# Side chains at the interface of a nanobody and a DUF4160 protein

The target is a bacterial DUF4160 domain-containing protein.

Target sequence: MVLGFNHNVRYRDEIFHVQTEDSGIDHPHFITLLFKGGVILCSKKTSYADILKTENLHAVVEELMKEQHKEMMRRLKSGEFDDRAFPSGKTL

Starting nanobody, numbered sequentially along the chain: DVQLVESGGGLVQAGGSLRLSCAASGFTFSDHFMYWGRQAPGKGREWVSGILPYSGFAYYASSVKGRFTISRDNAKNTLYLQMNNLKPEDTALYYCATNDGGGFFYLSELKYWGQGTQVTVSS

The predicted pose of the binder on its target:
């Protein structure tokens, strides 16, 4: 099991949380979650079952998690989640 | 449209070396995870090596580590596999692969594959 990543990200004067966690070799995947105020805006799950025979698997999974974690931050900053993060159509 | 074209295969004696190339087009090469896989006669597909975008971190199947080196040249949209100390067991069709999600890595689901280049290692 690889230790996860957690970061607070400021975007348009709001604080978001990005979290990436490894589920371990028995369920060989890792999951990245994007939060705003306790609400999950996005999840991304990646399996590494195809590469279980990789040399230095632990280090490889860590680097893959790091890249997915950074990609989620880029998706946020690109505005991909703006409709859900900053709703403009509230009912009065 | 995504296009991947492998070259550099051939017949080589055991202990020899080959360098494979994969020319890529139809996508932003520098944003994509790139992979080499192989398929030997009578065997299923075997994952060989991968390389991350941005960091350039490379990783290998244990069967080829220390002998094979993956690299990429983003300016030329080209992926490479340097194969040293080749063994008869390395005989296979070698193909490069990627996915259609820019910047995402899908370990279990690679969508695009080249036609491959044959590597034959004689004893």
């Amino acid at each position: 099991m690889v230790l996860g990543f957690n970061h607070n990200v400021r975007y348009r004067d709001e604080i978001f949380h990005v979290q990436t966690e490894d589920s371990g070799i028995d369920h060989p995947h890792f999951i990245t979650l994007l939060f705003k105020g306790g609400v999950i805006l996005c999840s991304k799950k990646t399996s590494y079952a195809d590469i279980l025979k990789t040399e230095n698997l632990h280090a490889v999974v860590e680097e893959l998690m790091k890249e997915q974690h950074k990609e989620m931050m880029r998706r946020l900053k690109s505005g991909e989640f703006d409709d859900r993060a900053f709703p403009s159509g509230k009912t009065l | 449209d995504v296009q991947l074209v492998e070259s550099g295969g051939g017949l080589v004696q055991a202990g020899g070396s080959l360098r494979l190339s994969c020319a890529a087009s139809g996508f932003t090469f520098s944003d994509h995870f790139m992979y080499w896989g192989r398929q030997a006669p009578g065997k299923g597909r075997e994952w060989v090596s991968g390389i991350l975008p941005y960091s350039g971190f490379a990783y290998y199947a244990s069967s080829v580590k220390g002998r094979f080196t993956i690299s990429r040249d983003n300016a030329k949209n080209t992926l490479y596999l340097q194969m040293n100390n080749l063994k008869p067991e390395d005989t296979a069709l070698y193909y490069c692969a990627t996915n259609d999600g820019g910047g995402f890595f899908y370990l279990s689901e690679l969508k695009y594959w080249g036609q491959g280049t044959q590597v034959t290692v004689s004893s």

All structures and outcomes here come from computational predictions of the interface, and none is measured.

## The helical face and the neighbouring loop

The first design carries F33V in CDR1. Against the starting nanobody, our initial template, it likely loses on binding. The binder's F33 lies against L64 and E67 on a target helix, whereas the valine variant cannot be placed reliably on the target. A short, branched side chain probably cannot fill the ring's space. The template keeps F33.

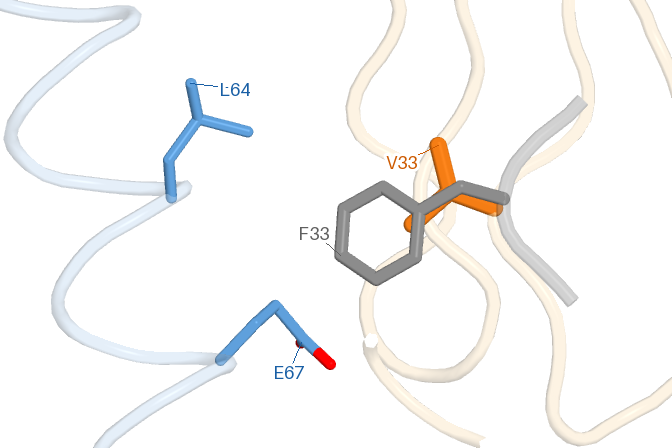
F33V beside target L64 and E67, with the old side chain in gray, the new one in orange and target residues in blue. Only one of the repeated predictions is pictured each time, with dashes for its possible hydrogen bonds; the text goes by what most predictions agree on, which may be fewer bonds.

In CDR3, the predicted effect of Y106M is to improve binding over the template. The tyrosine has no consistent partner, while methionine rests against target S47 and D50, where a strand runs into a loop. Its flexible chain may follow this surface more easily than a rigid ring. Y106M joins the template.

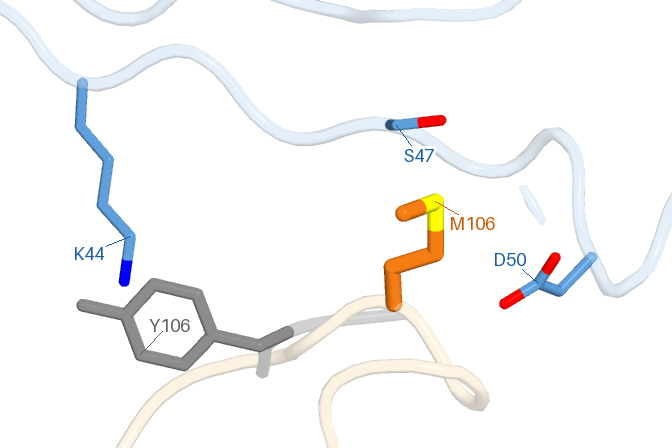
Y106M with target K44, S47 and D50.

With Y54W in CDR2, the complex is likely looser than with the template. Here the binder's Y54 leans on target R74, and tryptophan reaches both R74 and E67. The contacts do not explain the loss, but they show that touching more of the target need not help. Y54 stays.

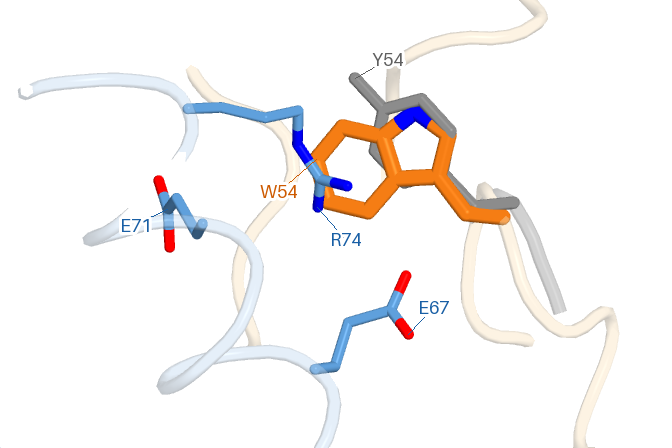
Y54W with target E67, E71 and R74.

Introducing G103S and F104Y together into CDR3 raises predicted affinity. Binder position 103 only grazes target K44, before and after. At 104, the ring keeps target T46 and L64, gives up I51 and gains a hydrogen bond to D50, while the binder's P53 comes against target E67. A hydroxyl donating to a carboxylate is a plausible source of the gain, although this design does not separate the two mutations. Both enter the template.

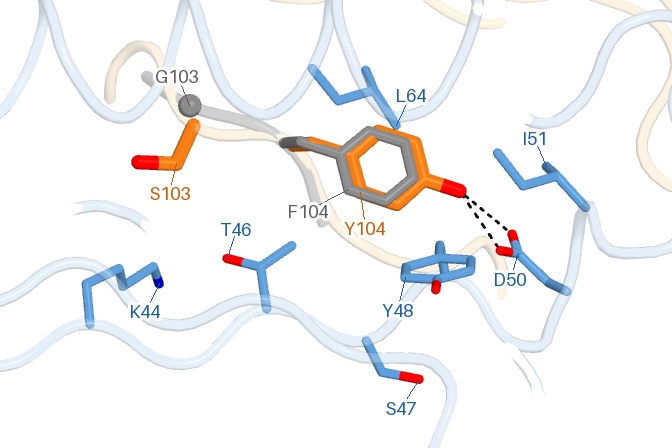
G103S and F104Y with target K44, T46, D50, I51 and L64.

If F33M and G102H are made, binding is likely to be poorer. Methionine merely brushes target L64, where phenylalanine covers both L64 and E67. In CDR3, histidine loses even the glycine's faint contact with target E67 and E71. The binder's P53 also leaves E67, and its Y104 loses the hydrogen bond to target D50. Either mutation could be responsible, and neither is kept.

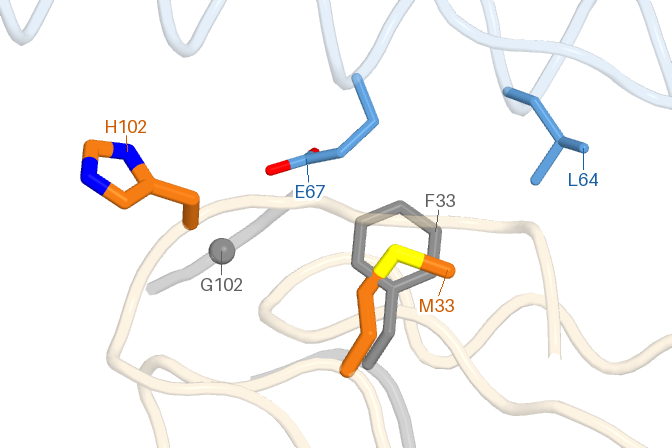
F33M and G102H with target L64 and E67.

## The CDR2 and CDR3 surfaces

Against the template, the CDR2 pair L52I and S55I likely loses heavily. The binder's L52 sits against target E63 and L64, S55 has no regular partner, and the mutant has no dependable placement. Branching close to the backbone may spoil the fit at 52, or replacing a small polar residue at 55 may disturb the loop. The template is unchanged.

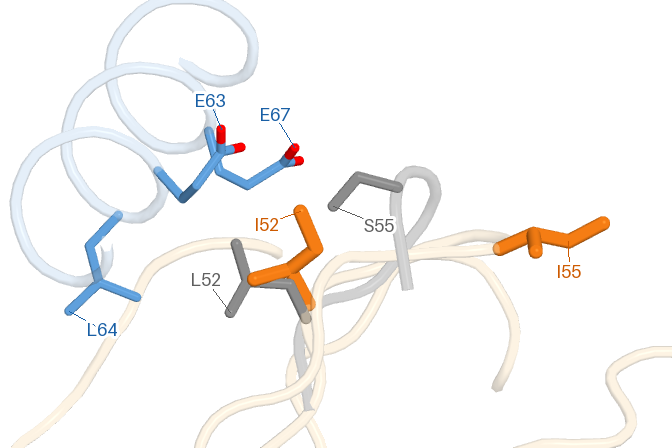
L52I and S55I with target E63, L64 and E67.

The computed effect of P53Y with M106Q is to reduce binding greatly. Tyrosine retains the proline's contact with target E67 and adds a backbone hydrogen bond to it. Glutamine hydrogen-bonds to target S47 but leaves D50. The binder's Y54 gains a backbone hydrogen bond to E67 and a contact with target K70, and its S103 bonds to target K44.

However, the binder's F33 comes away from both L64 and E67. The new hydrogen bonds, which must compete with water, may be poor compensation for that aromatic contact. Both mutations are dropped.

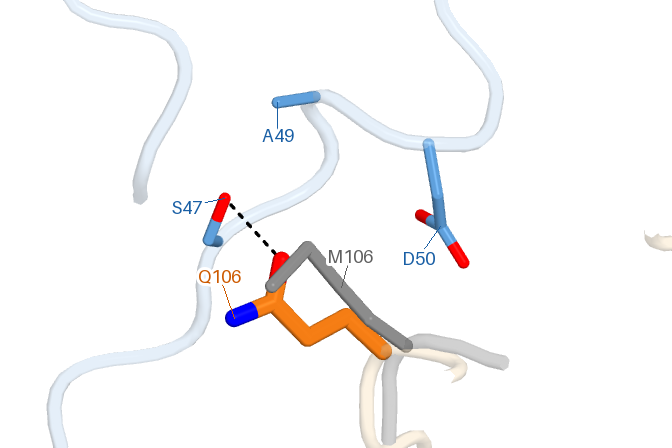
M106Q with target S47, A49 and D50.

The complex bearing F57W in CDR2 and L107E in CDR3 is likely far looser than the template's. Beforehand, F57 lies on target V60 and E63, and the backbone of L107 hydrogen-bonds to target D50. Afterwards, the binding arrangement is uncertain. A glutamate near D50 could bring like charges together, though this pair alone cannot assign the blame. Neither mutation is retained.

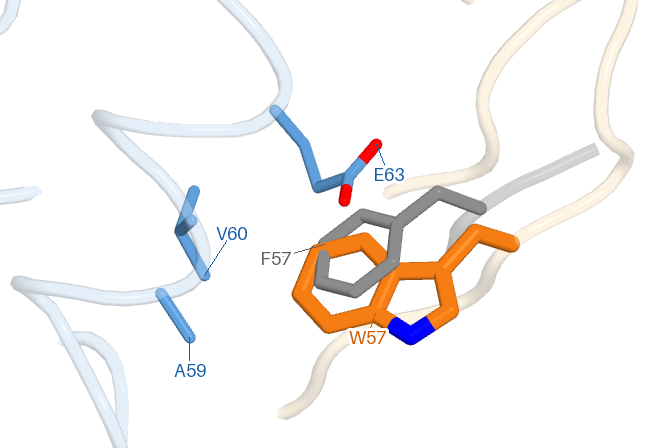
F57W with target A59, V60 and E63.

Introducing M106F lowers expected affinity. Phenylalanine keeps the methionine's partners, target S47 and D50, and adds A49, so the contacts offer no clear cause. Since tyrosine also fares worse than methionine here, a slender, adaptable chain may suit the site better than a ring. M106 remains.

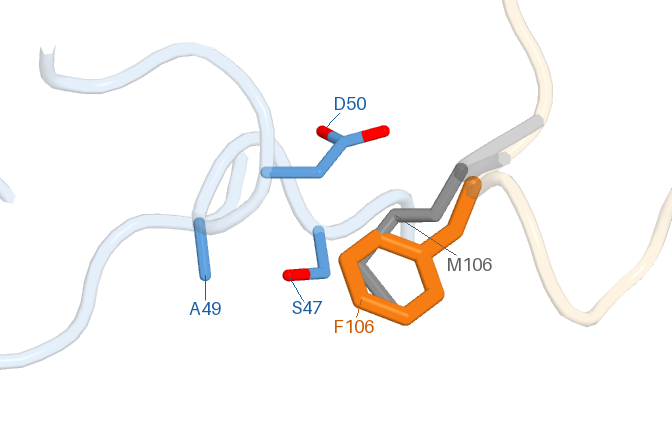
M106F with target S47, A49 and D50.

If Y54E and G102Y are made, binding is likely to be weaker. The binder's Y54 spans target E67 and R74, while glutamate holds neither, perhaps because it lacks the broad ring and is repelled by E67. The new tyrosine at 102 does reach target E71, but its separate effect is unknown. The pair is set aside.

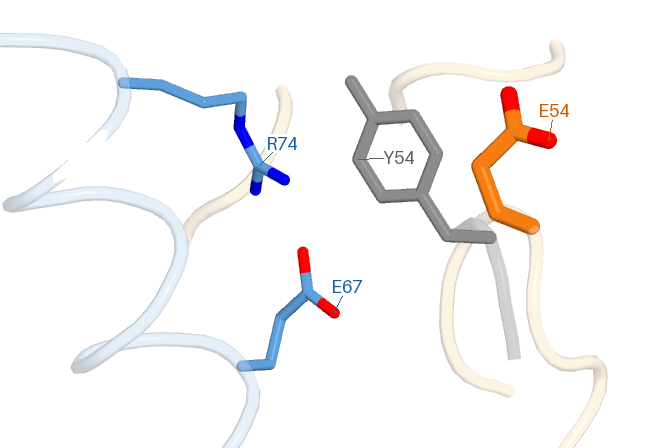
Y54E with target E67 and R74.

## Around V60 and L64 on the target helix

Against the template, F33K likely loses by a wide margin. The ring's contacts with target L64 and E67 give way to a complex that cannot be modelled with confidence. Lysine might seem a natural partner for E67, but this result and F33V suggest that the position depends on a broad nonpolar surface. F33 is retained.

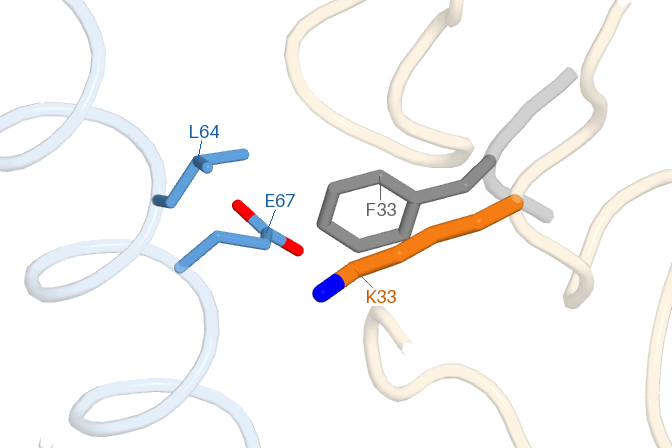
F33K with target L64 and E67.

What F57A does to predicted binding is reduce it sharply. Alanine removes the ring that covers target V60 and E63, and no reliable binding arrangement emerges. A methyl group is presumably too small to shield the valine and the carbon stem of the glutamate. The template stands.

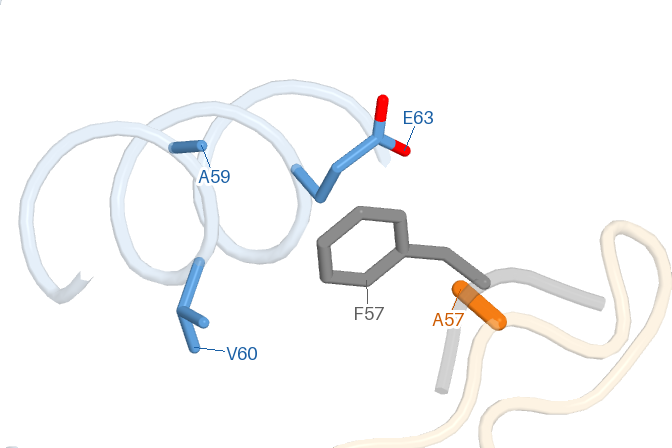
F57A with target A59, V60 and E63.

With F57W alone, the complex is likely looser than with the template. Tryptophan keeps target E63 but trades V60 for A59, suggesting that the larger ring sits off the patch that phenylalanine covers. The loss is milder than with L107E included, which implies a cost for that glutamate too. F57 stays.

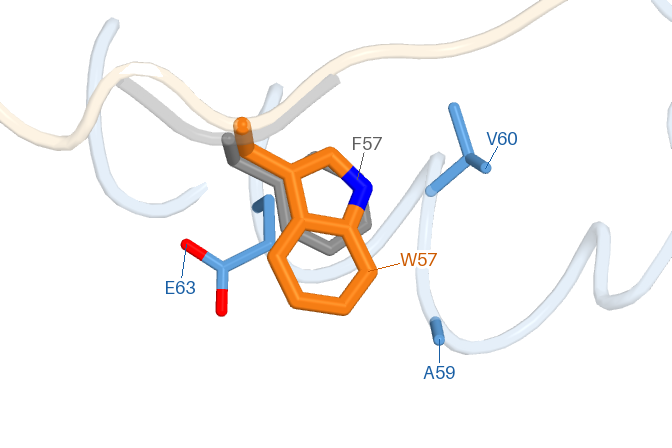
F57W beside target A59, V60 and E63.

Introducing F57H lowers modelled affinity greatly, and it is not kept. In place of the contacts with target V60 and E63, there is no trustworthy placement. Histidine is aromatic, but smaller and more polar than phenylalanine. Together, the three substitutions suggest that both size and hydrophobicity matter here.

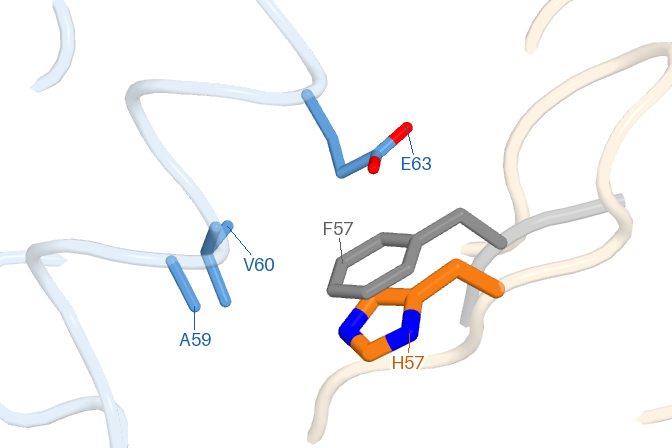
F57H with target A59, V60 and E63.

## CDR3 between strand and helix

If Y54V and Y104F are made, binding is likely to be poorer. Valine loses the tyrosine's hold on target E67 and R74. Phenylalanine at 104 keeps target T46 and L64 and adds Y48 and I51, but lacks the hydroxyl that bonds to D50.

Elsewhere, the binder's framework residues Y60 and S62 gain backbone hydrogen bonds to target E55 and K53, respectively, while its L52 leaves target L64 and its P53 leaves E67. The nanobody may be shifting toward the target loop. The cost cannot be divided between the mutations, and both tyrosines stay.

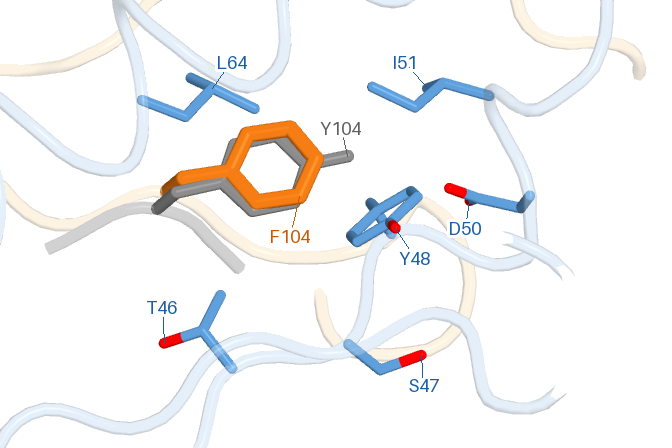
Y104F with target T46, Y48, D50, I51 and L64.

Against the template, F105L likely ties on binding. The binder's F105 only skims target K44, and leucine has no lasting contact, so this side chain probably contributes little. The binder's S62 gains a backbone hydrogen bond to target K53 and its Y104 meets I51, without evident benefit. F105 is kept.

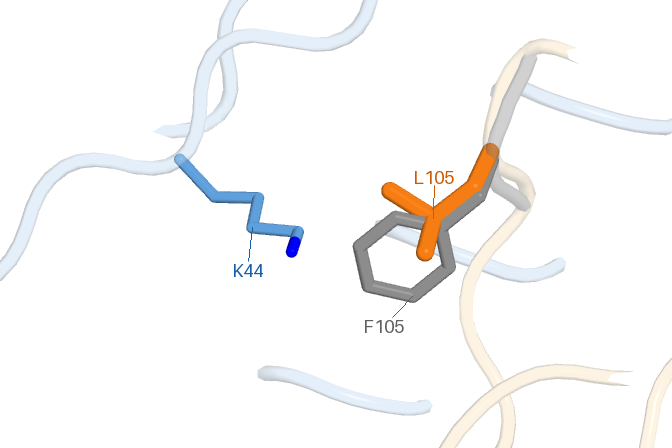
F105L with target K44.

The predicted effect of G102K is to improve binding over the template. Glycine makes only glancing contact with target E67 and E71, whereas lysine lies against E71. Its length and positive charge plausibly suit this acidic stretch of helix, although no salt bridge is identified. Histidine and tyrosine appear here only alongside other mutations, so they give no clean comparison. G102K joins the template.

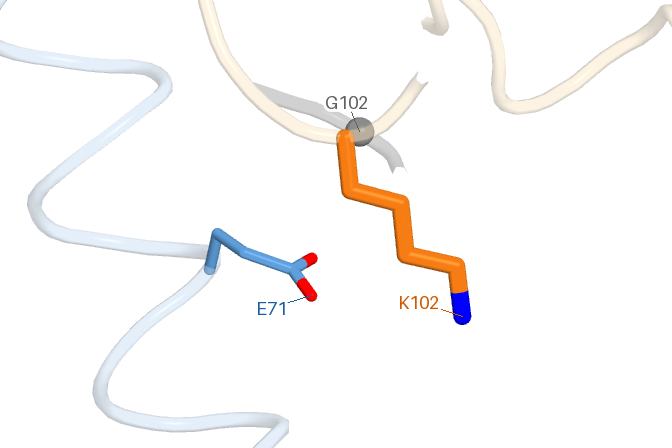
G102K with target E71.

## The whole interface

The best design carries G102K, G103S, F104Y and Y106M, all in CDR3. It is predicted to bind far better than the starting nanobody, with moderate confidence in the modelled interface.

Final sequence: DVQLVESGGGLVQAGGSLRLSCAASGFTFSDHFMYWGRQAPGKGREWVSGILPYSGFAYYASSVKGRFTISRDNAKNTLYLQMNNLKPEDTALYYCATNDGKSYFMLSELKYWGQGTQVTVSS

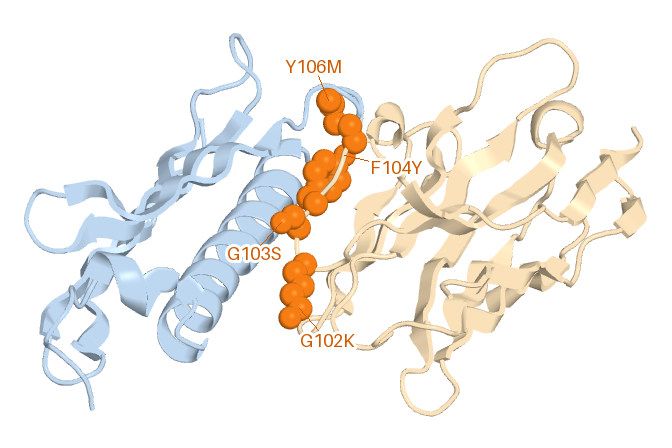
The final complex, with the target in pale blue, the binder in pale orange and side chains that differ from the start as orange spheres.

Along the target helix, the predictions favor closely sized nonpolar and aromatic side chains. The binder's F33 meets E67, its L52 meets E63, L64 and E67, its Y54 spans E67 and R74, and its F57 covers V60 and E63. The evidence is strongest for the two phenylalanines. Framework residues W47, Y59, Y60 and K65 extend the interface over target V60 and the loop from D50 to E55, though no mutation tests them.

In CDR3, the predictions favor lysine at 102 beside target E71, and flexible methionine at 106 against target S47, A49 and D50. They also favor serine at 103 together with tyrosine at 104, whose hydroxyl joins the backbone of the binder's L107 in bonding to target D50. Position 105 tolerates leucine.

They disfavor small or polar replacements at binder positions 33 and 57, tryptophan at 54 or 57, aromatic rings at 106, and probably an acid at 107. Added contacts and hydrogen bonds appear most useful when the existing rings stay seated on the helix.